User: The target is a tetratricopeptide repeat family protein from a hydrothermal vent metagenome, possibly a single domain of it.

Target sequence: MMRAADGGHSAAQNNIGLSYLHGLGTEKDDKKAFEWFDKSANQGFSYAQSELGMLYYDGKGIDKDIKLAKNWWLTAAMQEDEYAQFNLASLMLEQDDIKQAYYWFNRAMQNKHPDAEAALKLLKENYVE

Starting minibinder: MSKKEKMIKVAKEMIEKFESERFIKRMEKIIERFKKGELSEAEFAAEVLKAPVALLKEAAYTGEDISSEEVVEEFKKLIKVLKEKD

Reply: All structures and binding outcomes here are computed predictions, with no assay behind them.

User: The first trial makes binder edits K57->H and I79->S. K57, in helix 3, lies against target M54, F86, N87 and S90; I79, in helix 4, meets target E125 and N126. What happens?

Reply: Predicted affinity falls sharply. The binder has no reliable placement, so new contacts are unknown. Both edits remove aliphatic surface, which may matter.

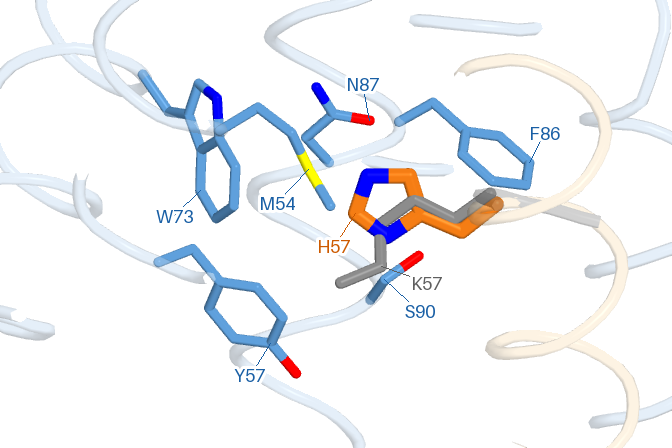
K57->H near target M54, F86 and N87, with old side chains gray, new ones orange and target residues blue. These views use one predicted model apiece and draw its polar contacts as dashes; a bond that most other predictions lack is treated as absent in the text.

User: What about A45->S and A60->I in helix 3? A45 grazes target N126, and A60 rests against target Y83.

Reply: Predicted binding is stronger, and this becomes the current lead. S45 hydrogen-bonds to N126, while I60 offers Y83 a larger hydrophobic side chain. Either could explain the gain.

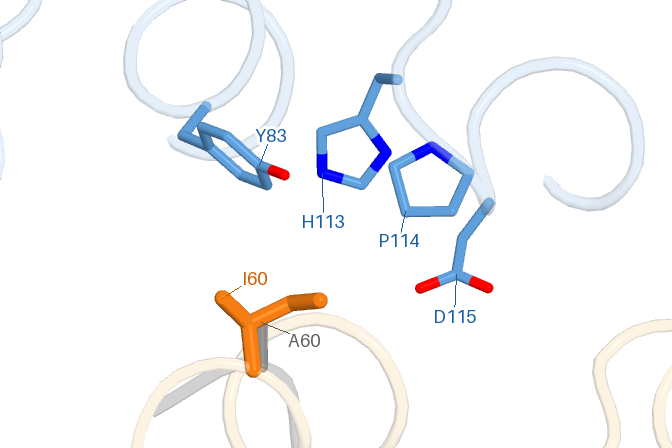
A60->I beside target Y83 and H113.

User: Next come L56->F and K85->P. L56, in helix 3, contacts target D115; K85 is in a loop with no lasting target contact.

Reply: The pair is predicted to be very damaging. F56 adds target F86 and binder K57 picks up target M54 and S90, but binder Y61 loses target E51 and its hydrogen bond to target N87. The ring may displace the helix.

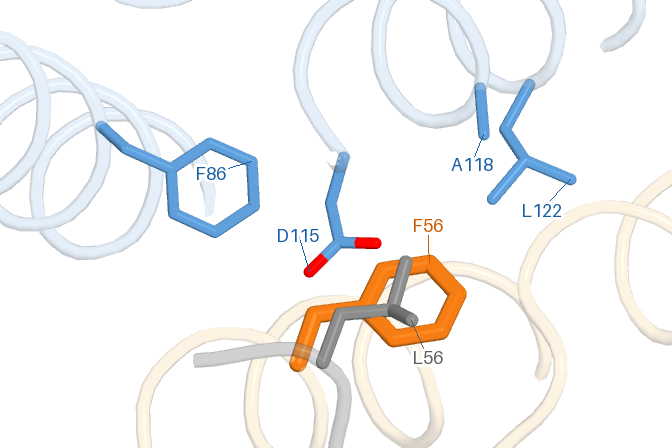
L56->F near target F86 and D115.

User: And A46->L with K57->V? A46, in helix 3, brushes target N126 and Y127. In the current lead, binder K57 hydrogen-bonds to target Y57 and touches F86 and N87.

Reply: Predicted binding is much weaker, with no dependable pose. Leucine may crowd the interface edge, and valine cannot make lysine's hydrogen bond, but this trial cannot separate them.

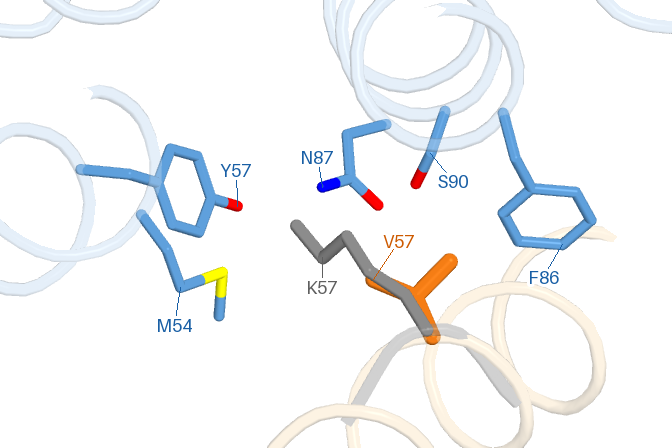
K57->V overlaid on the earlier pose, near target Y57, F86 and N87.

User: Suppose A46->L, beside target N126 and Y127, comes with R22->I. R22, in helix 2, forms a salt bridge with target D58.

Reply: Predicted affinity drops steeply. The bridge disappears, and L46 contacts Y127 while binder L49 loses it. Binder L56 gains target F86. Losing the charge pair and displacing L49 are both plausible costs.

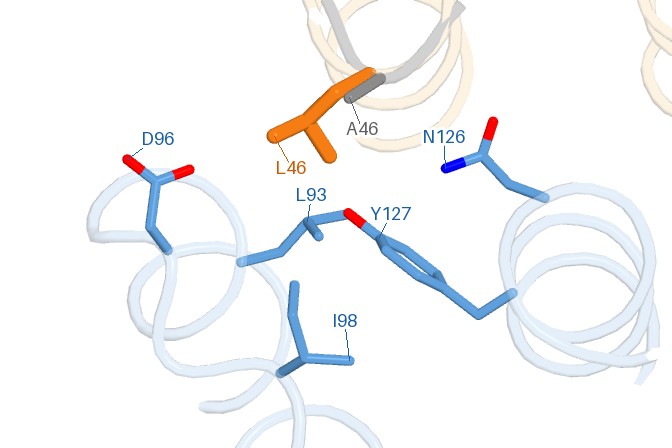
A46->L near target N126 and Y127.

User: How about L56->F, at target D115, with V10->I? V10 is in helix 1 and makes no steady contact with the target.

Reply: This is predicted to be highly damaging. F56 reaches target F86, binder Y61 again loses target E51 and N87, and binder R22 loses its salt bridge. The repeated disturbance of Y61 points toward phenylalanine.

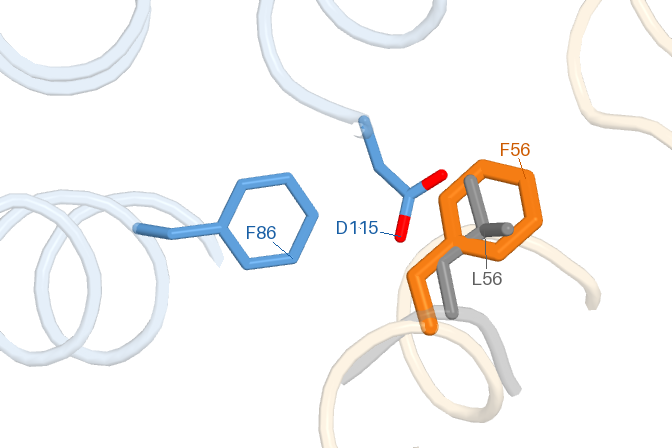
L56->F beside target F86 and D115.

User: Now L56->F, at target D115, joins K76->R. K76, in helix 4, lies against target E125.

Reply: Predicted binding is far weaker, and the binder's position is uncertain. Arginine preserves the charge, and F56 has now fared poorly with three different partners, so its ring probably fits badly.

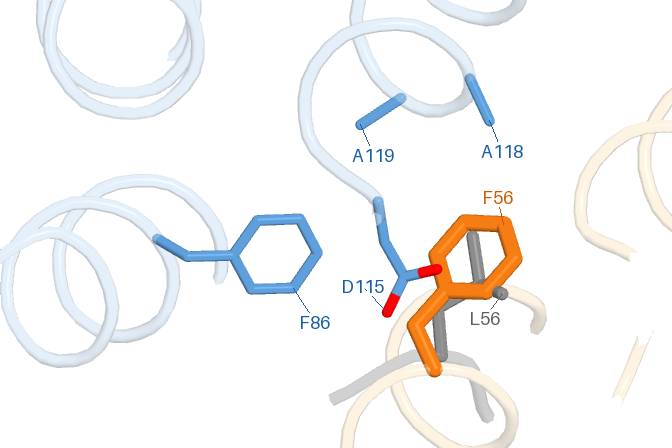
L56->F among target F86, D115 and A118.

User: What do R26->H and L49->N do? R26, in helix 2, bridges to target E94. L49, in helix 3, nestles among target L93, L122, L123, N126 and Y127.

Reply: Predicted affinity plunges, leaving no trustworthy pose. Asparagine likely suits this hydrophobic patch poorly, and histidine is a shorter, mostly neutral substitute for arginine.

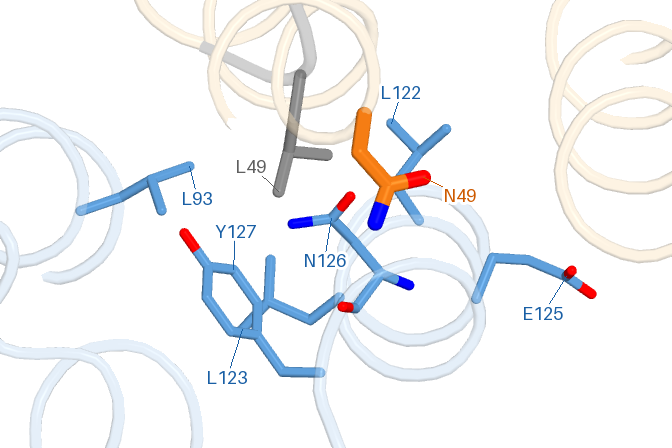
L49->N overlaid on the earlier pose, near target L93, L122 and L123.

User: Take K50->M and Y61->F in helix 3. K50 touches target L93 and E94 and bridges to D96. Y61 hydrogen-bonds to target S50 and N87 and rests against E51 and M54.

Reply: Together they are predicted to be severely damaging, and no clear pose emerges. Both roughly preserve shape while removing a polar group, suggesting that the charge, the hydroxyl or both matter.

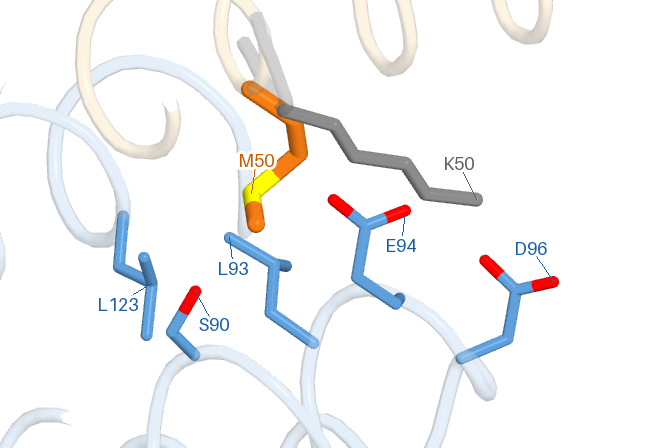
K50->M overlaid on the earlier pose, near target E94 and D96.

User: And L49->I with K76->A? L49 sits in the patch around target L93 and L122, and K76 meets target E125.

Reply: Predicted binding weakens greatly. I49 keeps only target L122 and L123, and A76 scarcely reaches E125. Binder V71 loses L122, and binder F75 loses E125. Leucine's shape may matter, though shortening K76 could also loosen helix 4.

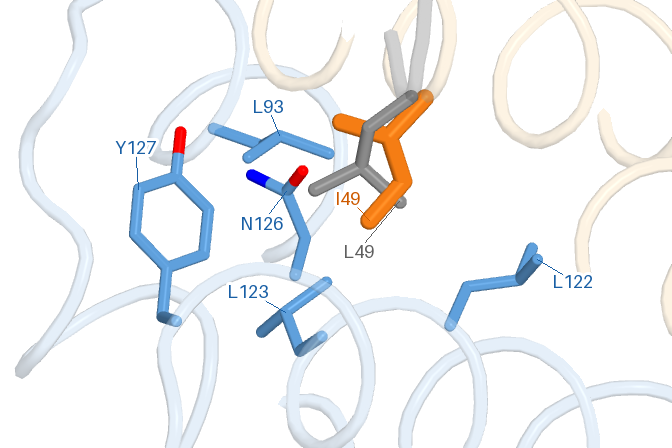
L49->I near target L93, L122 and L123.

User: What of K57->Y and I79->V? Binder K57 contacts target Y57, F86 and N87, while I79 now touches only target E125.

Reply: Predicted affinity falls a long way, without a credible pose. As with histidine, a rigid ring at binder position 57 may be hard to accommodate.

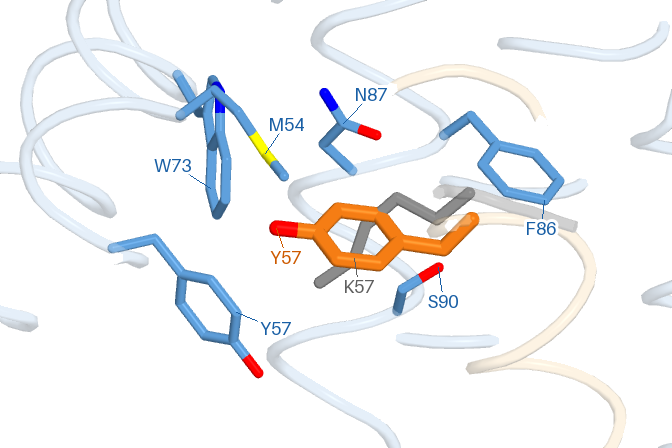
K57->Y near target Y57, W73 and F86.

User: Then P52->F with K57->V? P52, in helix 3, has no persistent target contact; K57 meets target Y57, F86 and N87.

Reply: The pair is predicted to be advantageous and joins S45 and I60 in the current lead. V57 contacts target M54 and F86, F52 skims target L122, and binder L56 gains F86. Replacing proline may steady the helix while valine supplies compact hydrophobic contact. Since V57 fared badly alongside L46, its partner evidently matters.

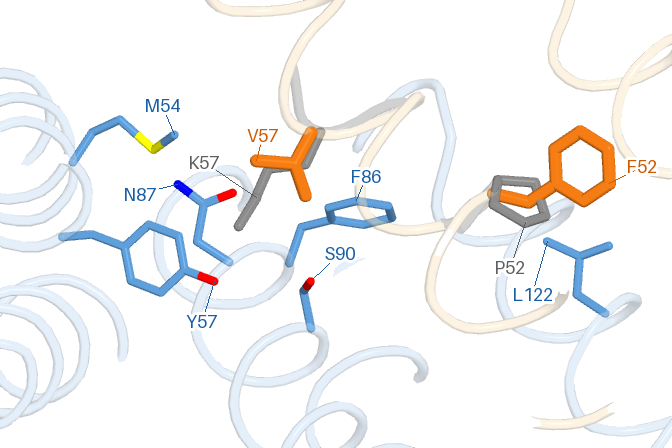
K57->V and P52->F near target M54, F86 and L122.

User: Consider K50->E and V71->S. K50 bridges to target D96 beside E94, and V71, in helix 4, touches target L122.

Reply: Predicted binding is much weaker, with the pose unresolved. Glutamate would probably repel those two acidic residues, and serine gives up hydrophobic contact.

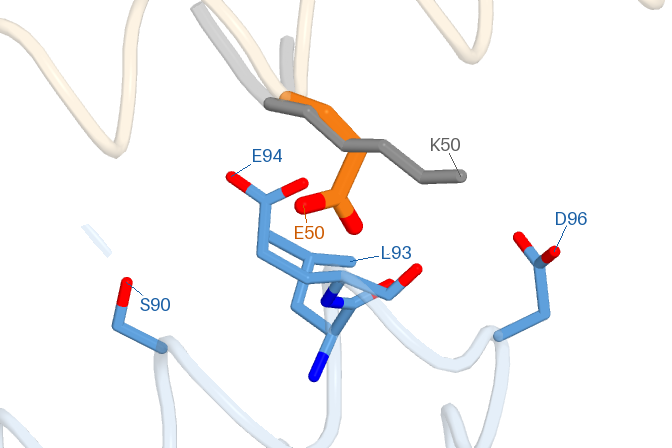
K50->E overlaid on the earlier pose, near target E94 and D96.

User: How do L56->K and Y61->P fare? L56 touches target F86 and D115, and Y61 hydrogen-bonds to target S50 and N87.

Reply: Predicted affinity falls. K56 keeps both neighbors, but P61 loses steady contact and binder I60 leaves target Y83. New contacts, including binder V53 with target F86 and a hydrogen bond from binder S68 to target D115, apparently cannot compensate.

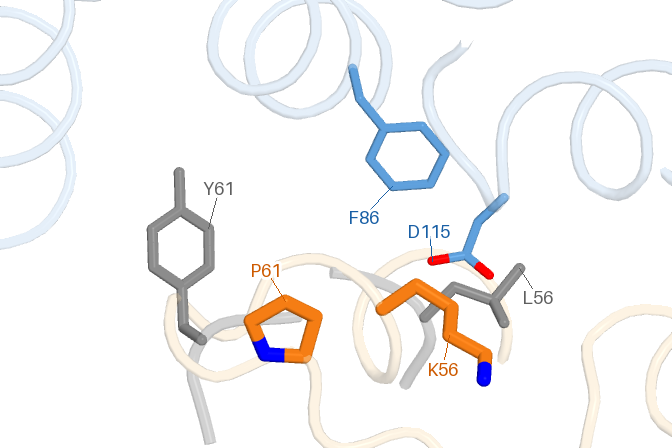
Y61->P and L56->K near target F86 and D115, with the old binder overlaid on the new pose.

User: And A46->K with S68->A? A46 lightly touches target N126 and Y127; S68, in helix 4, grazes target P114, D115 and A118.

Reply: They are predicted to be tolerated, with little change, so the current lead stays. K46 bridges to target D96 and contacts Y127, binder K50 hydrogen-bonds to target E94's backbone, and A68 remains peripheral. Flexible lysine may suit this edge better than leucine, though the contacts don't explain the absence of a gain.

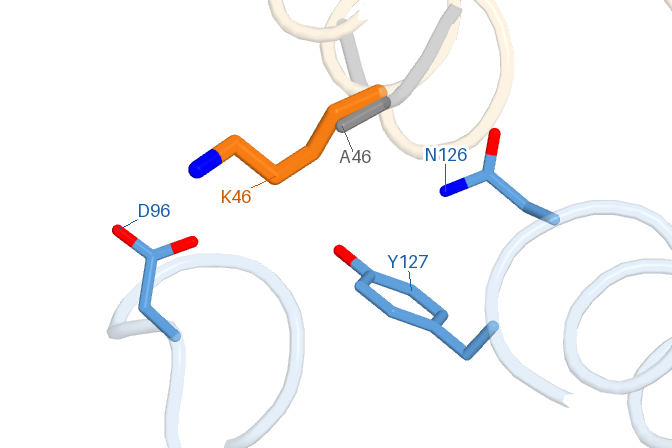
A46->K near target D96 and Y127.

User: What about V57->P and K76->Y? V57 rests against target M54 and F86, and K76 against target E125.

Reply: Predicted affinity falls heavily. Y76 retains E125, but P57 keeps only F86. Binder L56 shifts from F86 toward target A118 and A119, binder V53 loses target S90, and binder R22's bridge breaks. Proline may distort helix 3.

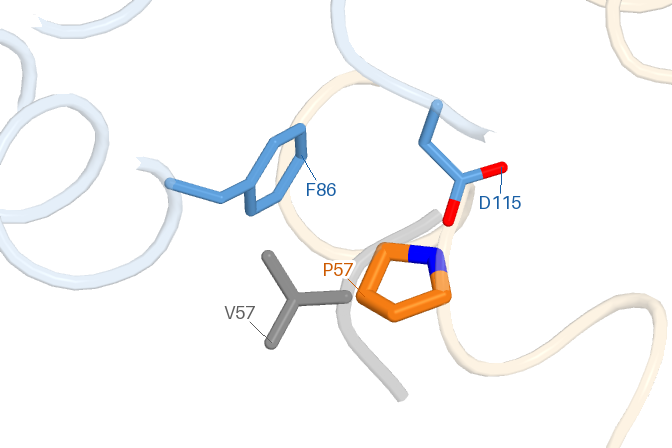
V57->P near target F86 and D115, with the old binder overlaid on the new pose.

User: Now K50->R and I79->V, where K50 meets target L93, E94 and D96, and I79 meets target E125?

Reply: Predicted binding is about the same, and neither edit is kept. R50 preserves the contacts and salt bridge, adding a hydrogen bond to L93's backbone; V79 still touches E125. This suggests that positive charge matters at 50, and that K57->Y caused the earlier loss alongside V79.

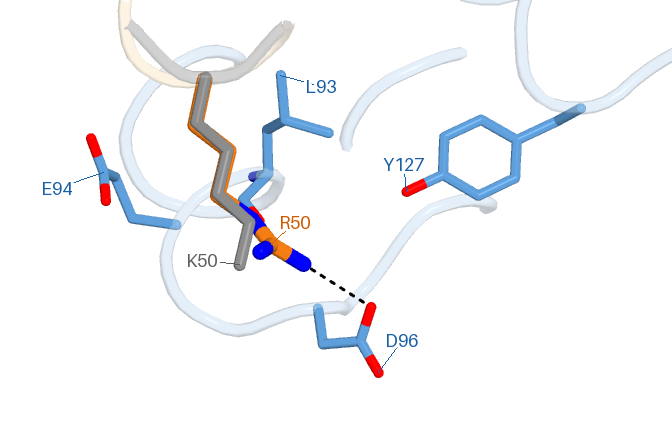
K50->R near target L93, E94 and D96.

User: And V53->I with V57->M? V53, in helix 3, touches target S90, L93 and F105; V57 touches target M54 and F86.

Reply: Both together are predicted to be tolerated, leaving the current lead unchanged. I53 adds target A119 and L122, and M57 contacts target Y57, F86 and N87, while binder L56 loses F86. Gains and losses may cancel.

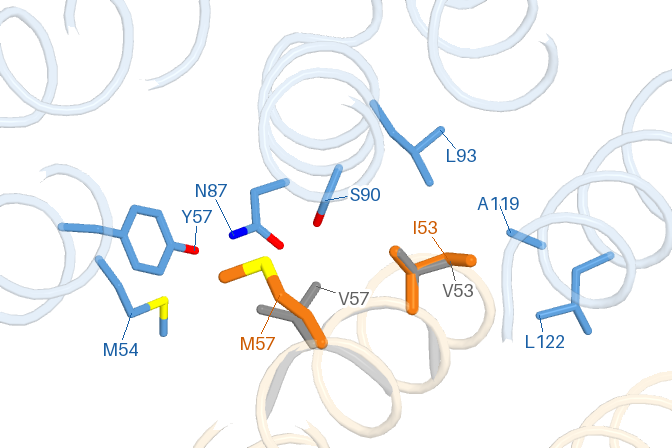
V53->I and V57->M near target Y57, N87, L93 and L122.

User: Which design is best overall, and what does this target want?

Reply: The best carries A45->S, P52->F, K57->V and A60->I. Its predicted binding is far stronger than the starting design's, with a confidently modelled interface.

Final sequence: MSKKEKMIKVAKEMIEKFESERFIKRMEKIIERFKKGELSEAEFSAEVLKAFVALLVEAIYTGEDISSEEVVEEFKKLIKVLKEKD

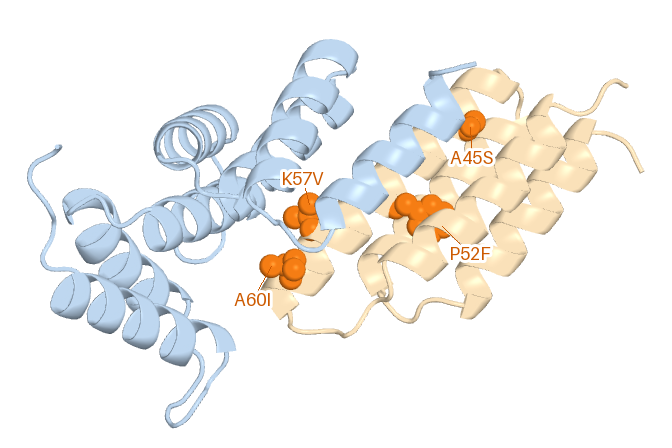
The final complex, with target pale blue, binder pale orange and changed side chains as orange spheres.

Because every trial paired two edits, individual preferences are inferences. The predictions favor an aliphatic face on binder helix 3: leucine at 49 for the target's L93 and L122 patch, valine or isoleucine at 53, leucine at 56, valine or methionine at 57 against target F86, and isoleucine at 60 against target Y83. Binder F52, V71, V72 and F75 gather around target L122.

Around that core, they favor lysine or arginine at binder position 50 for target D96, and binder R22 and R26 for target D58 and E94. Binder Y61 supplies hydrogen bonds to target S50 and N87, and binder S45 to target N126.

On the binder, the predictions argue against phenylalanine at 56, aromatic rings or proline at 57, leucine at 46, replacing L49 or Y61, and removing the positive charges that face the target's acidic residues.